A nanobody against a bacterial YlxR domain-containing protein

The starting design is a nanobody that brings all three CDRs and one framework residue against a bacterial YlxR domain-containing protein.

Target: MSRKHVPIRFCVGCGKRSPKQELIRIRVDAKGSLVVGEQGEGRGAYLHNDPSCWEAFGARKGLVRSLRRSVERDVRQALVRKLAGTAKQD

Starting nanobody: QVQLVESGGGLVRTGGSLRLSCAASGSIFGYYFMKWYRQAPGLQREWIATIGSSGGVMYASSVEGRFTGSRENEETVYLYLNNLEPEDTAVYYCEVVEIKTFRSYWGQGTQVTVSS

A model of the two together, with the target as the first chain:
Amino acid sequence: MSRKHVPIRFCVGCGKRSPKQELIRIRVDAKGSLVVGEQGEGRGAYLHNDPSCWEAFGARKGLVRSLRRSVERDVRQALVRKLAGTAKQD
Amino acid sequence: QVQLVESGGGLVRTGGSLRLSCAASGSIFGYYFMKWYRQAPGLQREWIATIGSSGGVMYASSVEGRFTGSRENEETVYLYLNNLEPEDTAVYYCEVVEIKTFRSYWGQGTQVTVSS
Repeated sequence: MSRKHVPIRFCVGCGKRSPKQELIRIRVDAKGSLVVGEQGEGRGAYLHNDPSCWEAFGARKGLVRSLRRSVERDVRQALVRKLAGTAKQD
Repeated sequence: QVQLVESGGGLVRTGGSLRLSCAASGSIFGYYFMKWYRQAPGLQREWIATIGSSGGVMYASSVEGRFTGSRENEETVYLYLNNLEPEDTAVYYCEVVEIKTFRSYWGQGTQVTVSS
């Protein structure tokens, strides 16, 4: 038996919508860094599991609407490096 | 339990090419990154490429332009190694990372040896 409806979110990289289960959740931690994970307080933003979406997100700066705050380009770039594999996640 | 099996390694002369594959089996389904790493004797494991769910690929600068990653399906990815040099000699590993838990699984590796 499968669920036919799941929450929909838009990707902050490409702006297209997908089921939340297909997306990577990111949030801003207490130090202002972007971190990945389903756990943690605060509003989440979502990205496709696709390098093109990560690069698009990393190339911008300013307001991230789903986070209701600006995120500087260097903070976004740090996330892109983390997703690519230059930093490990467990 | 999840098993990852890398294959396609071997001995090849400088300038040659190989295709590596990584196939996942077991209970791993859903959306995940598949990543390639390599480790030469005496060195730390080096990230090479990350392949997203839709087949998009990001490469380390050391291999960009020579290696091409692709996703065959939900369970299998390839890494095409072209213009191989002796410095590419290493055990090549595949890692699978689930996008919701970030739990990872590793294969046993496949040896690539490039002779001059």

Numbering runs sequentially along each chain, not by an antibody scheme. CDR1 lies against the target's Glu22, Asn49 and Trp54, while CDR2 covers Asn49 and the helix beginning at Pro51. Framework Trp47 rests on target residues Ala84 to Thr86, and CDR3 reaches the stretch from Lys20 to Ile24, along with Val36 and Glu38. All structures and outcomes here are computed, with no measured affinity behind them. In each round, the mutated residues are the binder's and the partners they touch are the target's.

1. M58F+I99H changes two hydrophobic contacts: Met58 in CDR2 lies against Pro51, Glu55 and Ala84, and Ile99 in CDR3 against Glu22, Leu23, Ile24 and Asn49. The variant ranks far lower and cannot be placed reliably on the target. Rigid rings may fit poorly where aliphatic chains sat, though either mutation could be responsible.

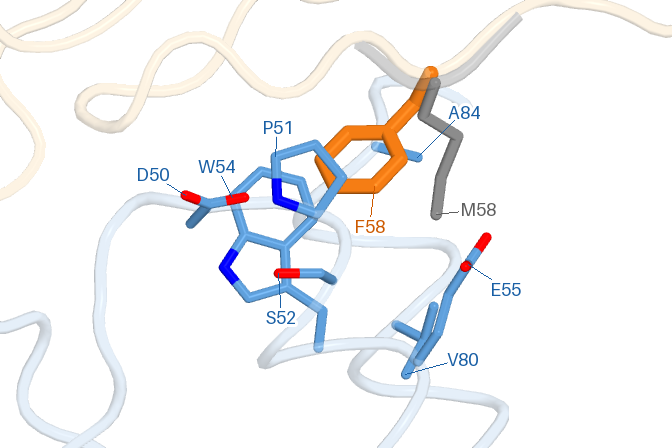
M58F near target Pro51, Glu55 and Ala84, with the old side chain gray, the new one orange and target residues blue. Dashes in these pictures mark polar contacts in a single prediction; only those that persist from model to model count as bonds in the text.

2. In F33K+V57I, Phe33 of CDR1 starts against Asn49 and Trp54, while Val57 only grazes Pro51. Predicted binding is much weaker, and no dependable pose emerges. Burying a charge beside the target's tryptophan is the likelier problem, so the starting sequence remains the working design.

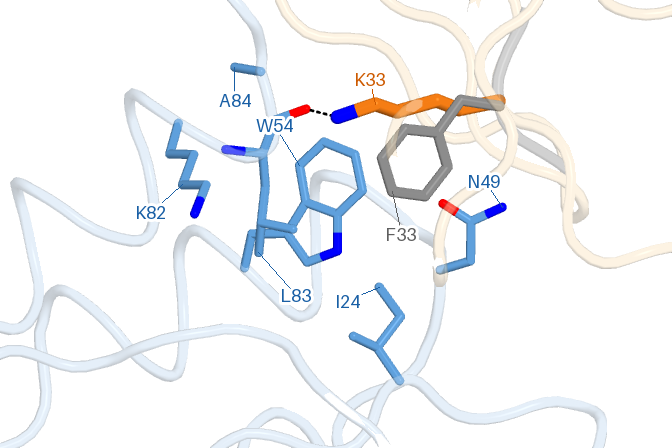
F33K near target Ile24, Asn49 and Trp54.

3. G30R+S54L alters Gly30, which has no lasting contact, and Ser54, which brushes Asn49 and Asp50. The pair ranks higher and becomes the working design. Arg30 forms a salt bridge with Glu22, and Leu54 settles against His48 and Asp50, hydrogen-bonding to the latter through its backbone. Both positions now engage the target, so either may contribute.

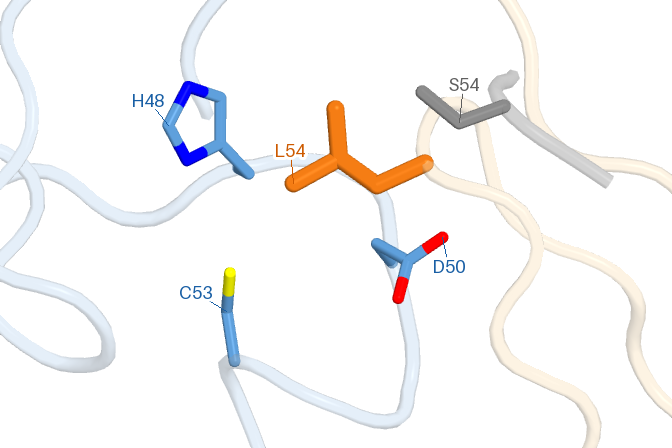
S54L beside target His48, Asp50 and Cys53.

4. K100R+F102Y edits CDR3, where Lys100 pairs with Glu38, touches Gln21 and hydrogen-bonds to the backbone of Lys20 and Leu23, and Phe102 rests on Val36. The change is predicted to weaken binding. Arg100 keeps the salt bridge but loses both backbone bonds, while Tyr102 adds contact with Leu83. Lysine's compact ammonium group may suit those carbonyls better.

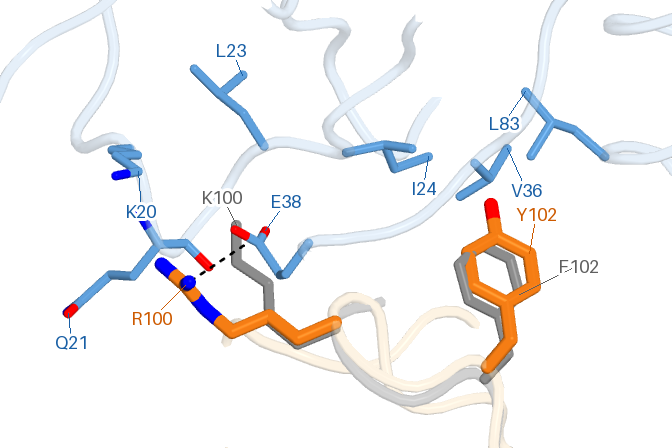
K100R+F102Y among target Lys20, Leu23, Val36, Glu38 and Leu83.

5. F33T+K100H replaces Phe33, now against Ile24, Asn49 and Trp54, and that same Lys100. The ranking is about level, and the working design stays. Thr33 hydrogen-bonds to Asn49 and still touches Trp54, while His100 bonds to Glu38 and the backbone of Gln21. These polar contacts may offset the lost ring and salt bridge.

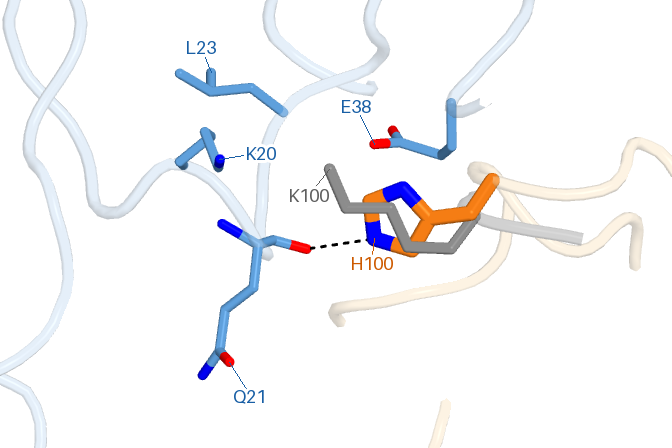
K100H near target Lys20, Gln21, Leu23 and Glu38.

6. Y31L+G56P takes Tyr31 from its place against Gln21 and Glu22, and Gly56 from a backbone hydrogen bond to Asp50. By the model, the variant is far less likely to bind, and its placement is uncertain. Proline is the natural suspect, since it lacks an amide hydrogen and restricts the loop's shape.

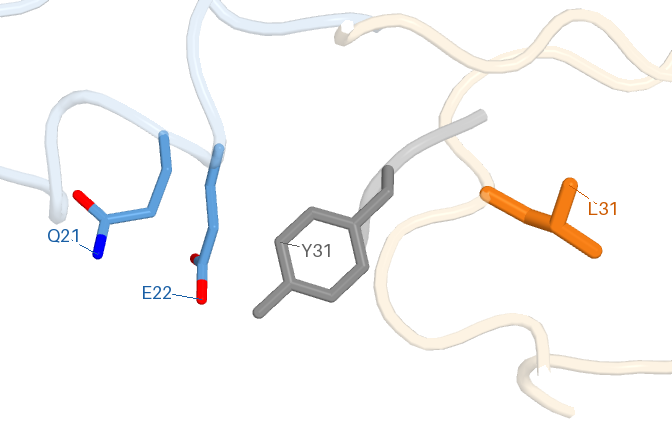
Y31L beside target Gln21 and Glu22.

7. F33L+V57A shrinks both Phe33, against Ile24, Asn49 and Trp54, and Val57, at the edge of Pro51. Predicted binding is essentially unchanged, and neither mutation is kept. Leu33 still meets Asn49 and Trp54, and Ala57 remains peripheral. Position 33 appears to accept several uncharged side chains.

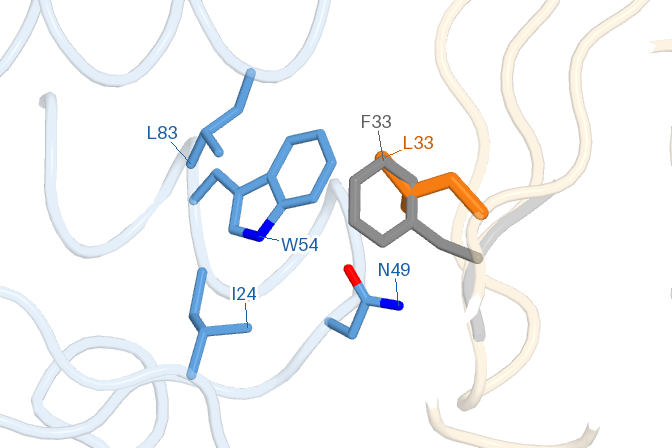
F33L near target Ile24, Asn49, Trp54 and Leu83.

8. With T50H+F102L, the residues replaced are Thr50, which touches Pro51 and Trp54 and bonds to the Ala84 backbone, and Phe102 on Val36. The variant ranks about the same and is set aside. The pose shifts: His50 meets Trp54 and Ala87, and Leu102 loses steady contact. New bonds from the binder's Lys35 and Tyr37 to the target's Gln89 backbone may compensate.

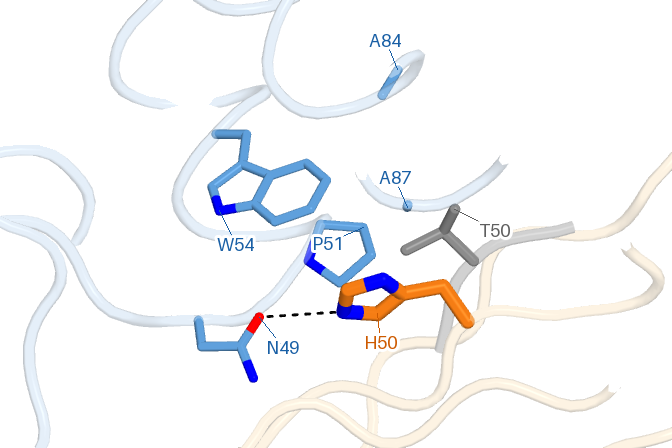
T50H near target Pro51, Trp54, Ala84 and Ala87.

9. R30T+G56R changes Arg30, paired with Glu22, and Gly56, whose backbone bonds to Asp50. The result is inferior by the score. Thr30 touches Glu22 without a salt bridge, while Arg56 gains one with Glu55 and contacts Pro51 and Ser52, but drops the Asp50 bond. The new charge pair apparently does not repay those losses.

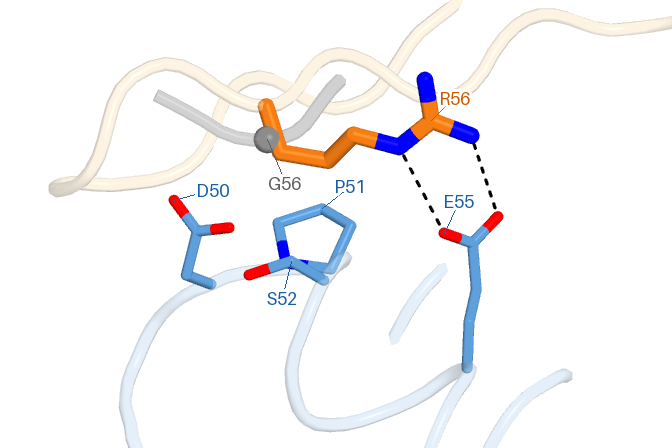
G56R beside target Asp50, Pro51, Ser52 and Glu55.

10. Y31L+S53A revisits Tyr31, against Gln21 and Glu22, and removes the hydroxyl of Ser53, a residue that hydrogen-bonds to Asn49 and Asp50. Predicted binding holds about steady, and the working design stands. In a shifted pose, Leu31 keeps both partners and Ala53 keeps the backbone bonds. The hydroxyl seems dispensable, and the tolerated Leu31 points further toward proline as the problem in round 6.

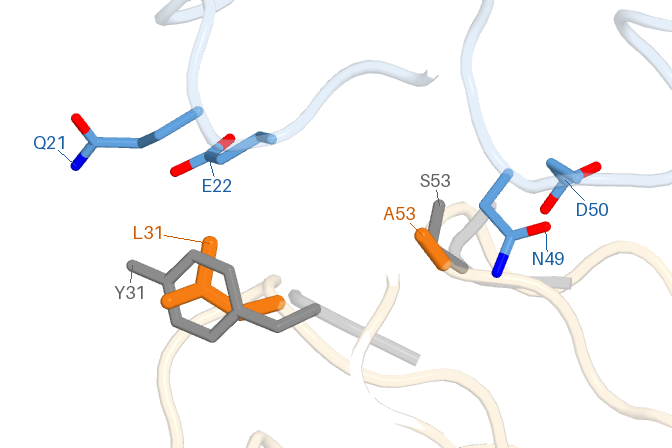
Y31L+S53A near target Gln21, Glu22, Asn49 and Asp50.

11. R30D+Y32F reverses the charge facing Glu22 and alters Tyr32, whose backbone bonds to Asn49. This variant ranks lower. The pose moves, and Asp30 has no stable partner, although Phe32 keeps its bond and adds contact with Ile24 and Asn49. Repulsion between Asp30 and the target's glutamate is a plausible cause.

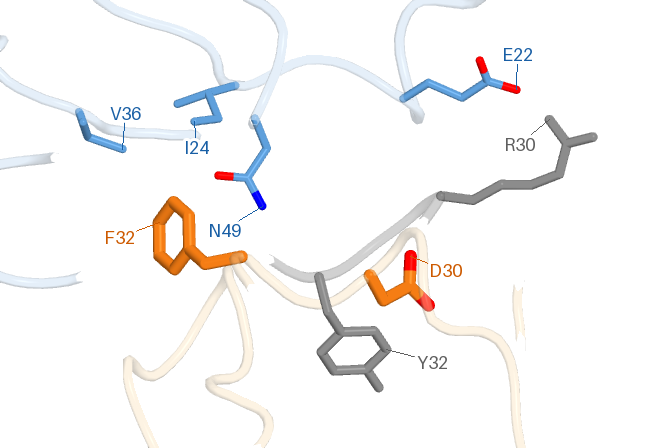
R30D+Y32F near target Glu22, Ile24, Val36 and Asn49.

12. R30Y+F102M exchanges Arg30, the partner of Glu22, and Phe102, the partner of Val36. The pair is predicted to strengthen binding and is carried forward. Tyr30 lies against Glu22 without a salt bridge, and Met102 makes no consistent contact. Elsewhere, the binder's Lys35 gains contact with the target's Ala84, and Ser53 with Asn49, but other contacts disappear. The interface offers no clear explanation for the gain.

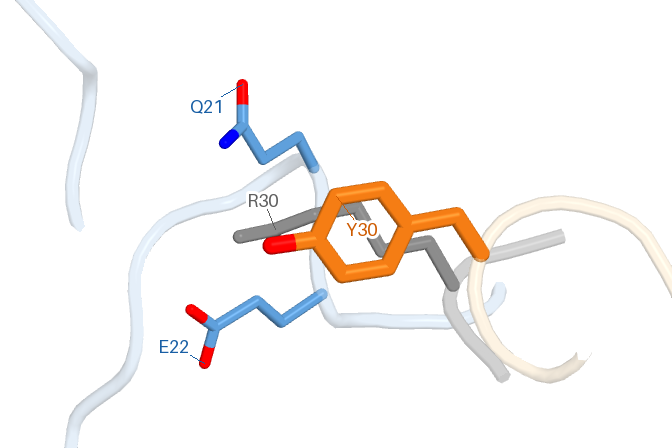
R30Y beside target Gln21 and Glu22.

13. K35F+G55R involves Lys35, which bonds to the Leu83 backbone and touches Ala84 and Gly85, and Gly55, whose backbone bonds to Asp50. By the model, binding becomes less likely. Arg55 keeps its bond, but Phe35 only skims the surface, and the binder's Trp47 loses its bond to the target's Ala84. A bulky ring may unsettle this end of the target helix.

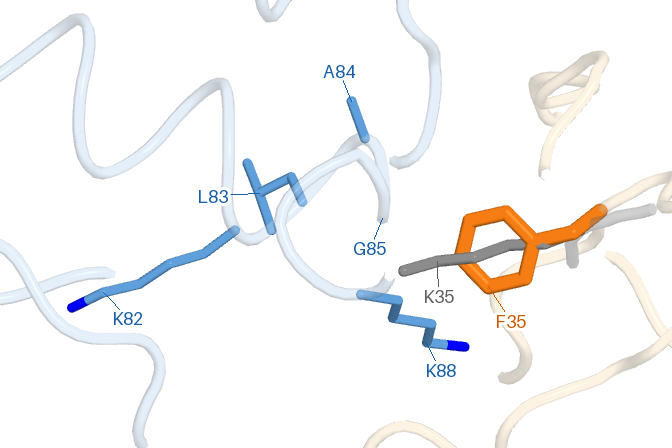
K35F near target Leu83, Ala84, Gly85 and Lys88.

14. Y30G+I99L removes the side chain lying against Glu22 and moves the branch point of Ile99, which rests on Ile24. Predicted binding is far weaker. Gly30 scarcely reaches Glu22, while Leu99 keeps Ile24 and adds Asn49. The binder's Phe29 also loses its backbone bond to Asn49. Lost support in CDR1 may matter, though a need for isoleucine's shape is also possible.

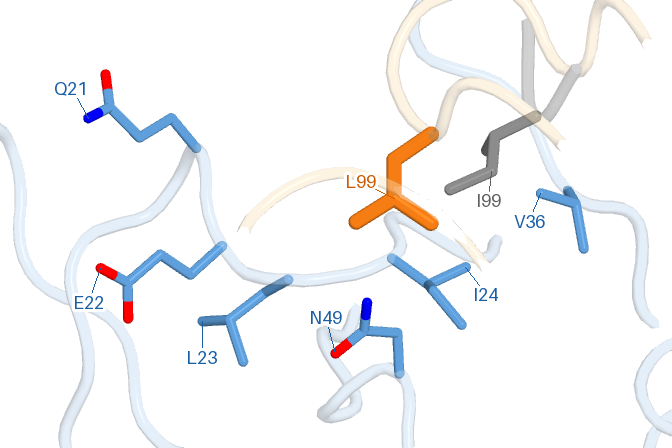
I99L near target Glu22, Leu23, Ile24 and Asn49.

15. G52S+L54I alters Gly52, which lightly touches Asn49, Asp50 and Pro51, and Leu54, which sits against His48 and Asp50. The variant ranks far lower, with no trustworthy pose. CDR2 runs close to the target here, so either a new side chain or a branch next to the backbone could crowd it.

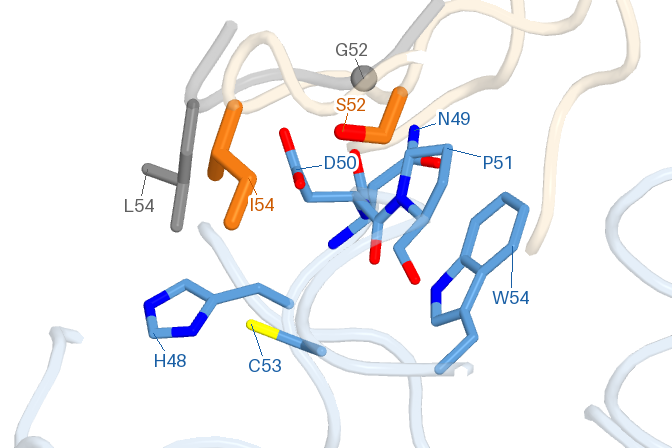
G52S+L54I near target His48, Asn49, Asp50 and Pro51.

16. Y30Q+K35M replaces Tyr30, against Glu22, and Lys35, against Leu83, Ala84 and Gly85. The ranking hardly moves, and the working design is retained. Gln30 just brushes Gln21, and Met35 has no regular partner. Lysine's hydrogen bond thus seems optional, so shape may have mattered more in round 13.

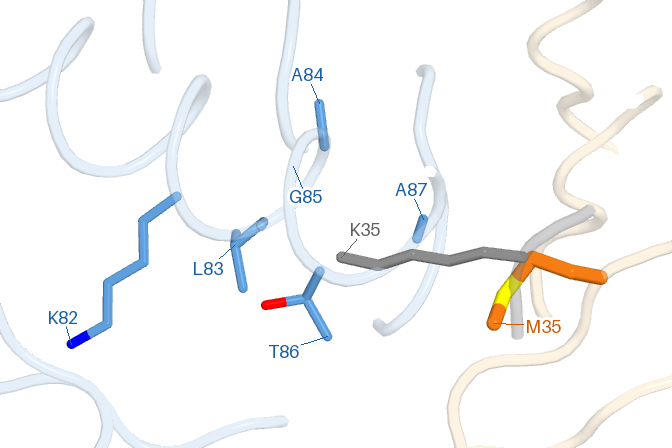
K35M near target Leu83, Ala84 and Gly85.

17. Y32H+S53I changes Tyr32 and Ser53, both hydrogen-bonded to Asn49, with Ser53 also bonded to Asp50. The variant is markedly inferior by the score. Both new residues keep their backbone bonds, although Ile53 has no hydroxyl to offer and the binder's Phe29 loses its bond to Asn49. Crowding by isoleucine is possible, but these modest contact changes do not explain so large a drop.

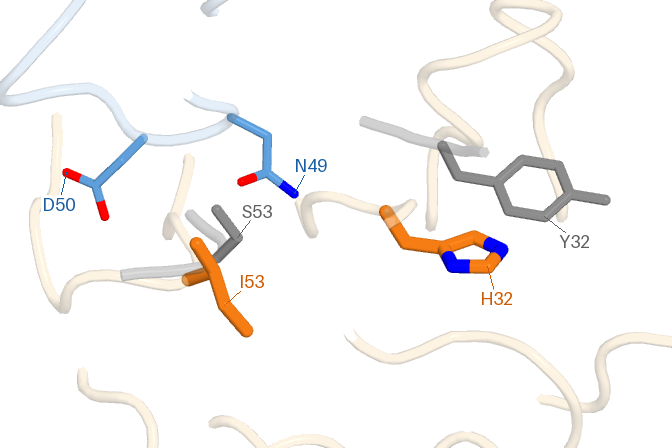
Y32H+S53I beside target Asn49 and Asp50.

18. Y30R+S53G acts on Tyr30, against Glu22, and on Ser53, against Asn49 and bonded to Asp50. Predicted binding is stronger, and this becomes the working design. Arg30 restores the salt bridge, while Gly53 keeps only its backbone bond with Asn49. The binder's Tyr31 regains the target's Gln21 and Glu22, and Phe33 regains Asn49. Charge pairing and a roomier CDR2 turn may both help CDR1 settle.

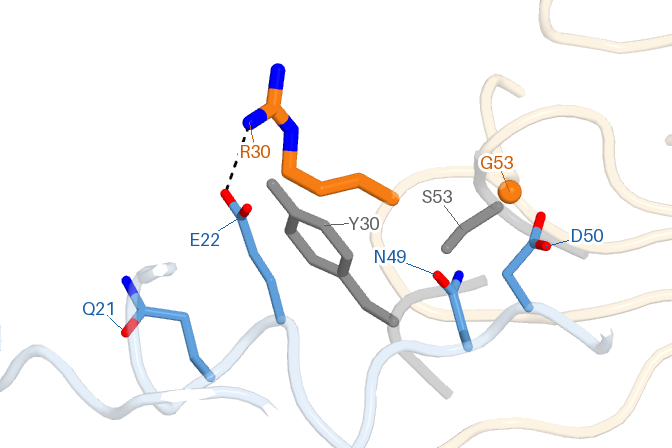
Y30R+S53G near target Gln21, Glu22, Asn49 and Asp50.

19. R30N+G53S changes Arg30, paired with Glu22, and Gly53, backbone-bonded to Asn49. The variant ranks far lower and is dropped. Ser53 adds hydrogen bonds to Asn49 and Asp50, but Asn30 leaves Glu22 for a backbone bond to Asn49, and the binder's Phe33 loses the target's Ile24. Since earlier working designs carried Ser53, the short Asn30 is the likelier main cause.

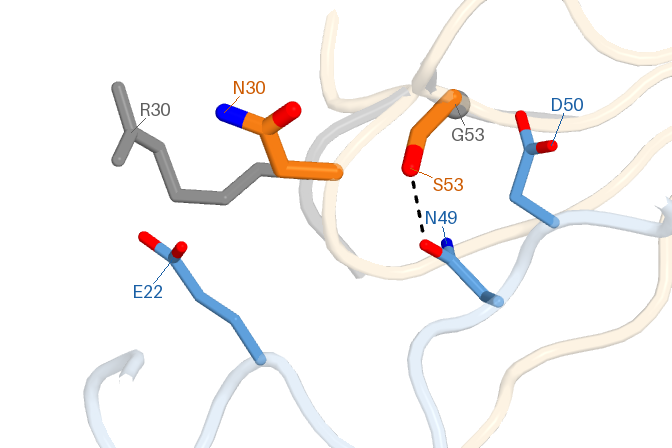
R30N+G53S near target Glu22, Asn49 and Asp50.

The best design comes from round 18 and carries G30R+S53G+S54L+F102M. It ranks far higher than the start, and its interface is predicted with confidence.

Final nanobody: QVQLVESGGGLVRTGGSLRLSCAASGSIFRYYFMKWYRQAPGLQREWIATIGGLGGVMYASSVEGRFTGSRENEETVYLYLNNLEPEDTAVYYCEVVEIKTMRSYWGQGTQVTVSS

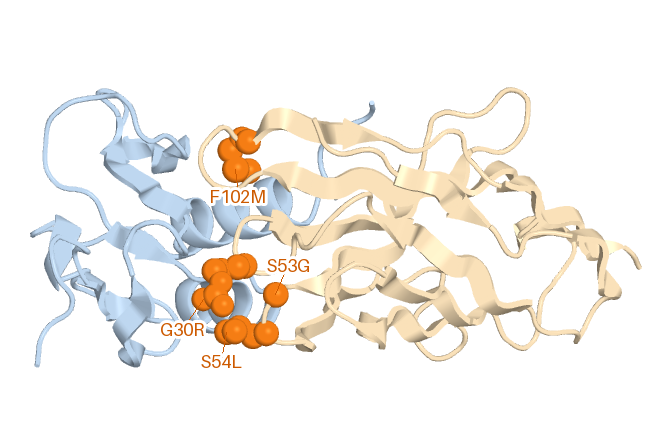
The final complex, with the target pale blue, the binder pale orange and side chains that differ from the start as orange spheres.

The predictions favor a binder whose backbone grips the target's Asn49 and Asp50, here through positions 29, 32 and 53 to 56. That calls for a compact CDR2, with glycines at 52, 53, 55 and 56, and Leu54 against the target's His48. Facing the target's Glu22, position 30 does best with a large side chain, either arginine or tyrosine. Lys100 suits the target's Glu38 and nearby backbone carbonyls, although a histidine variant holds level.

Around these, the model favors largely hydrophobic contacts: binder Phe33 on target Trp54, Ile99 on Ile24, Met102 on Val36, and Trp47 and Met58 around Ala84. Positions 31, 33, 50 and 102 allow some variety. The changes to avoid are short or acidic residues at 30, lysine at 33, a ring at 35, proline or added branching in the CDR2 turn, and replacements of Met58 or Ile99. Because every round pairs two mutations, these preferences remain inferences about the individual positions.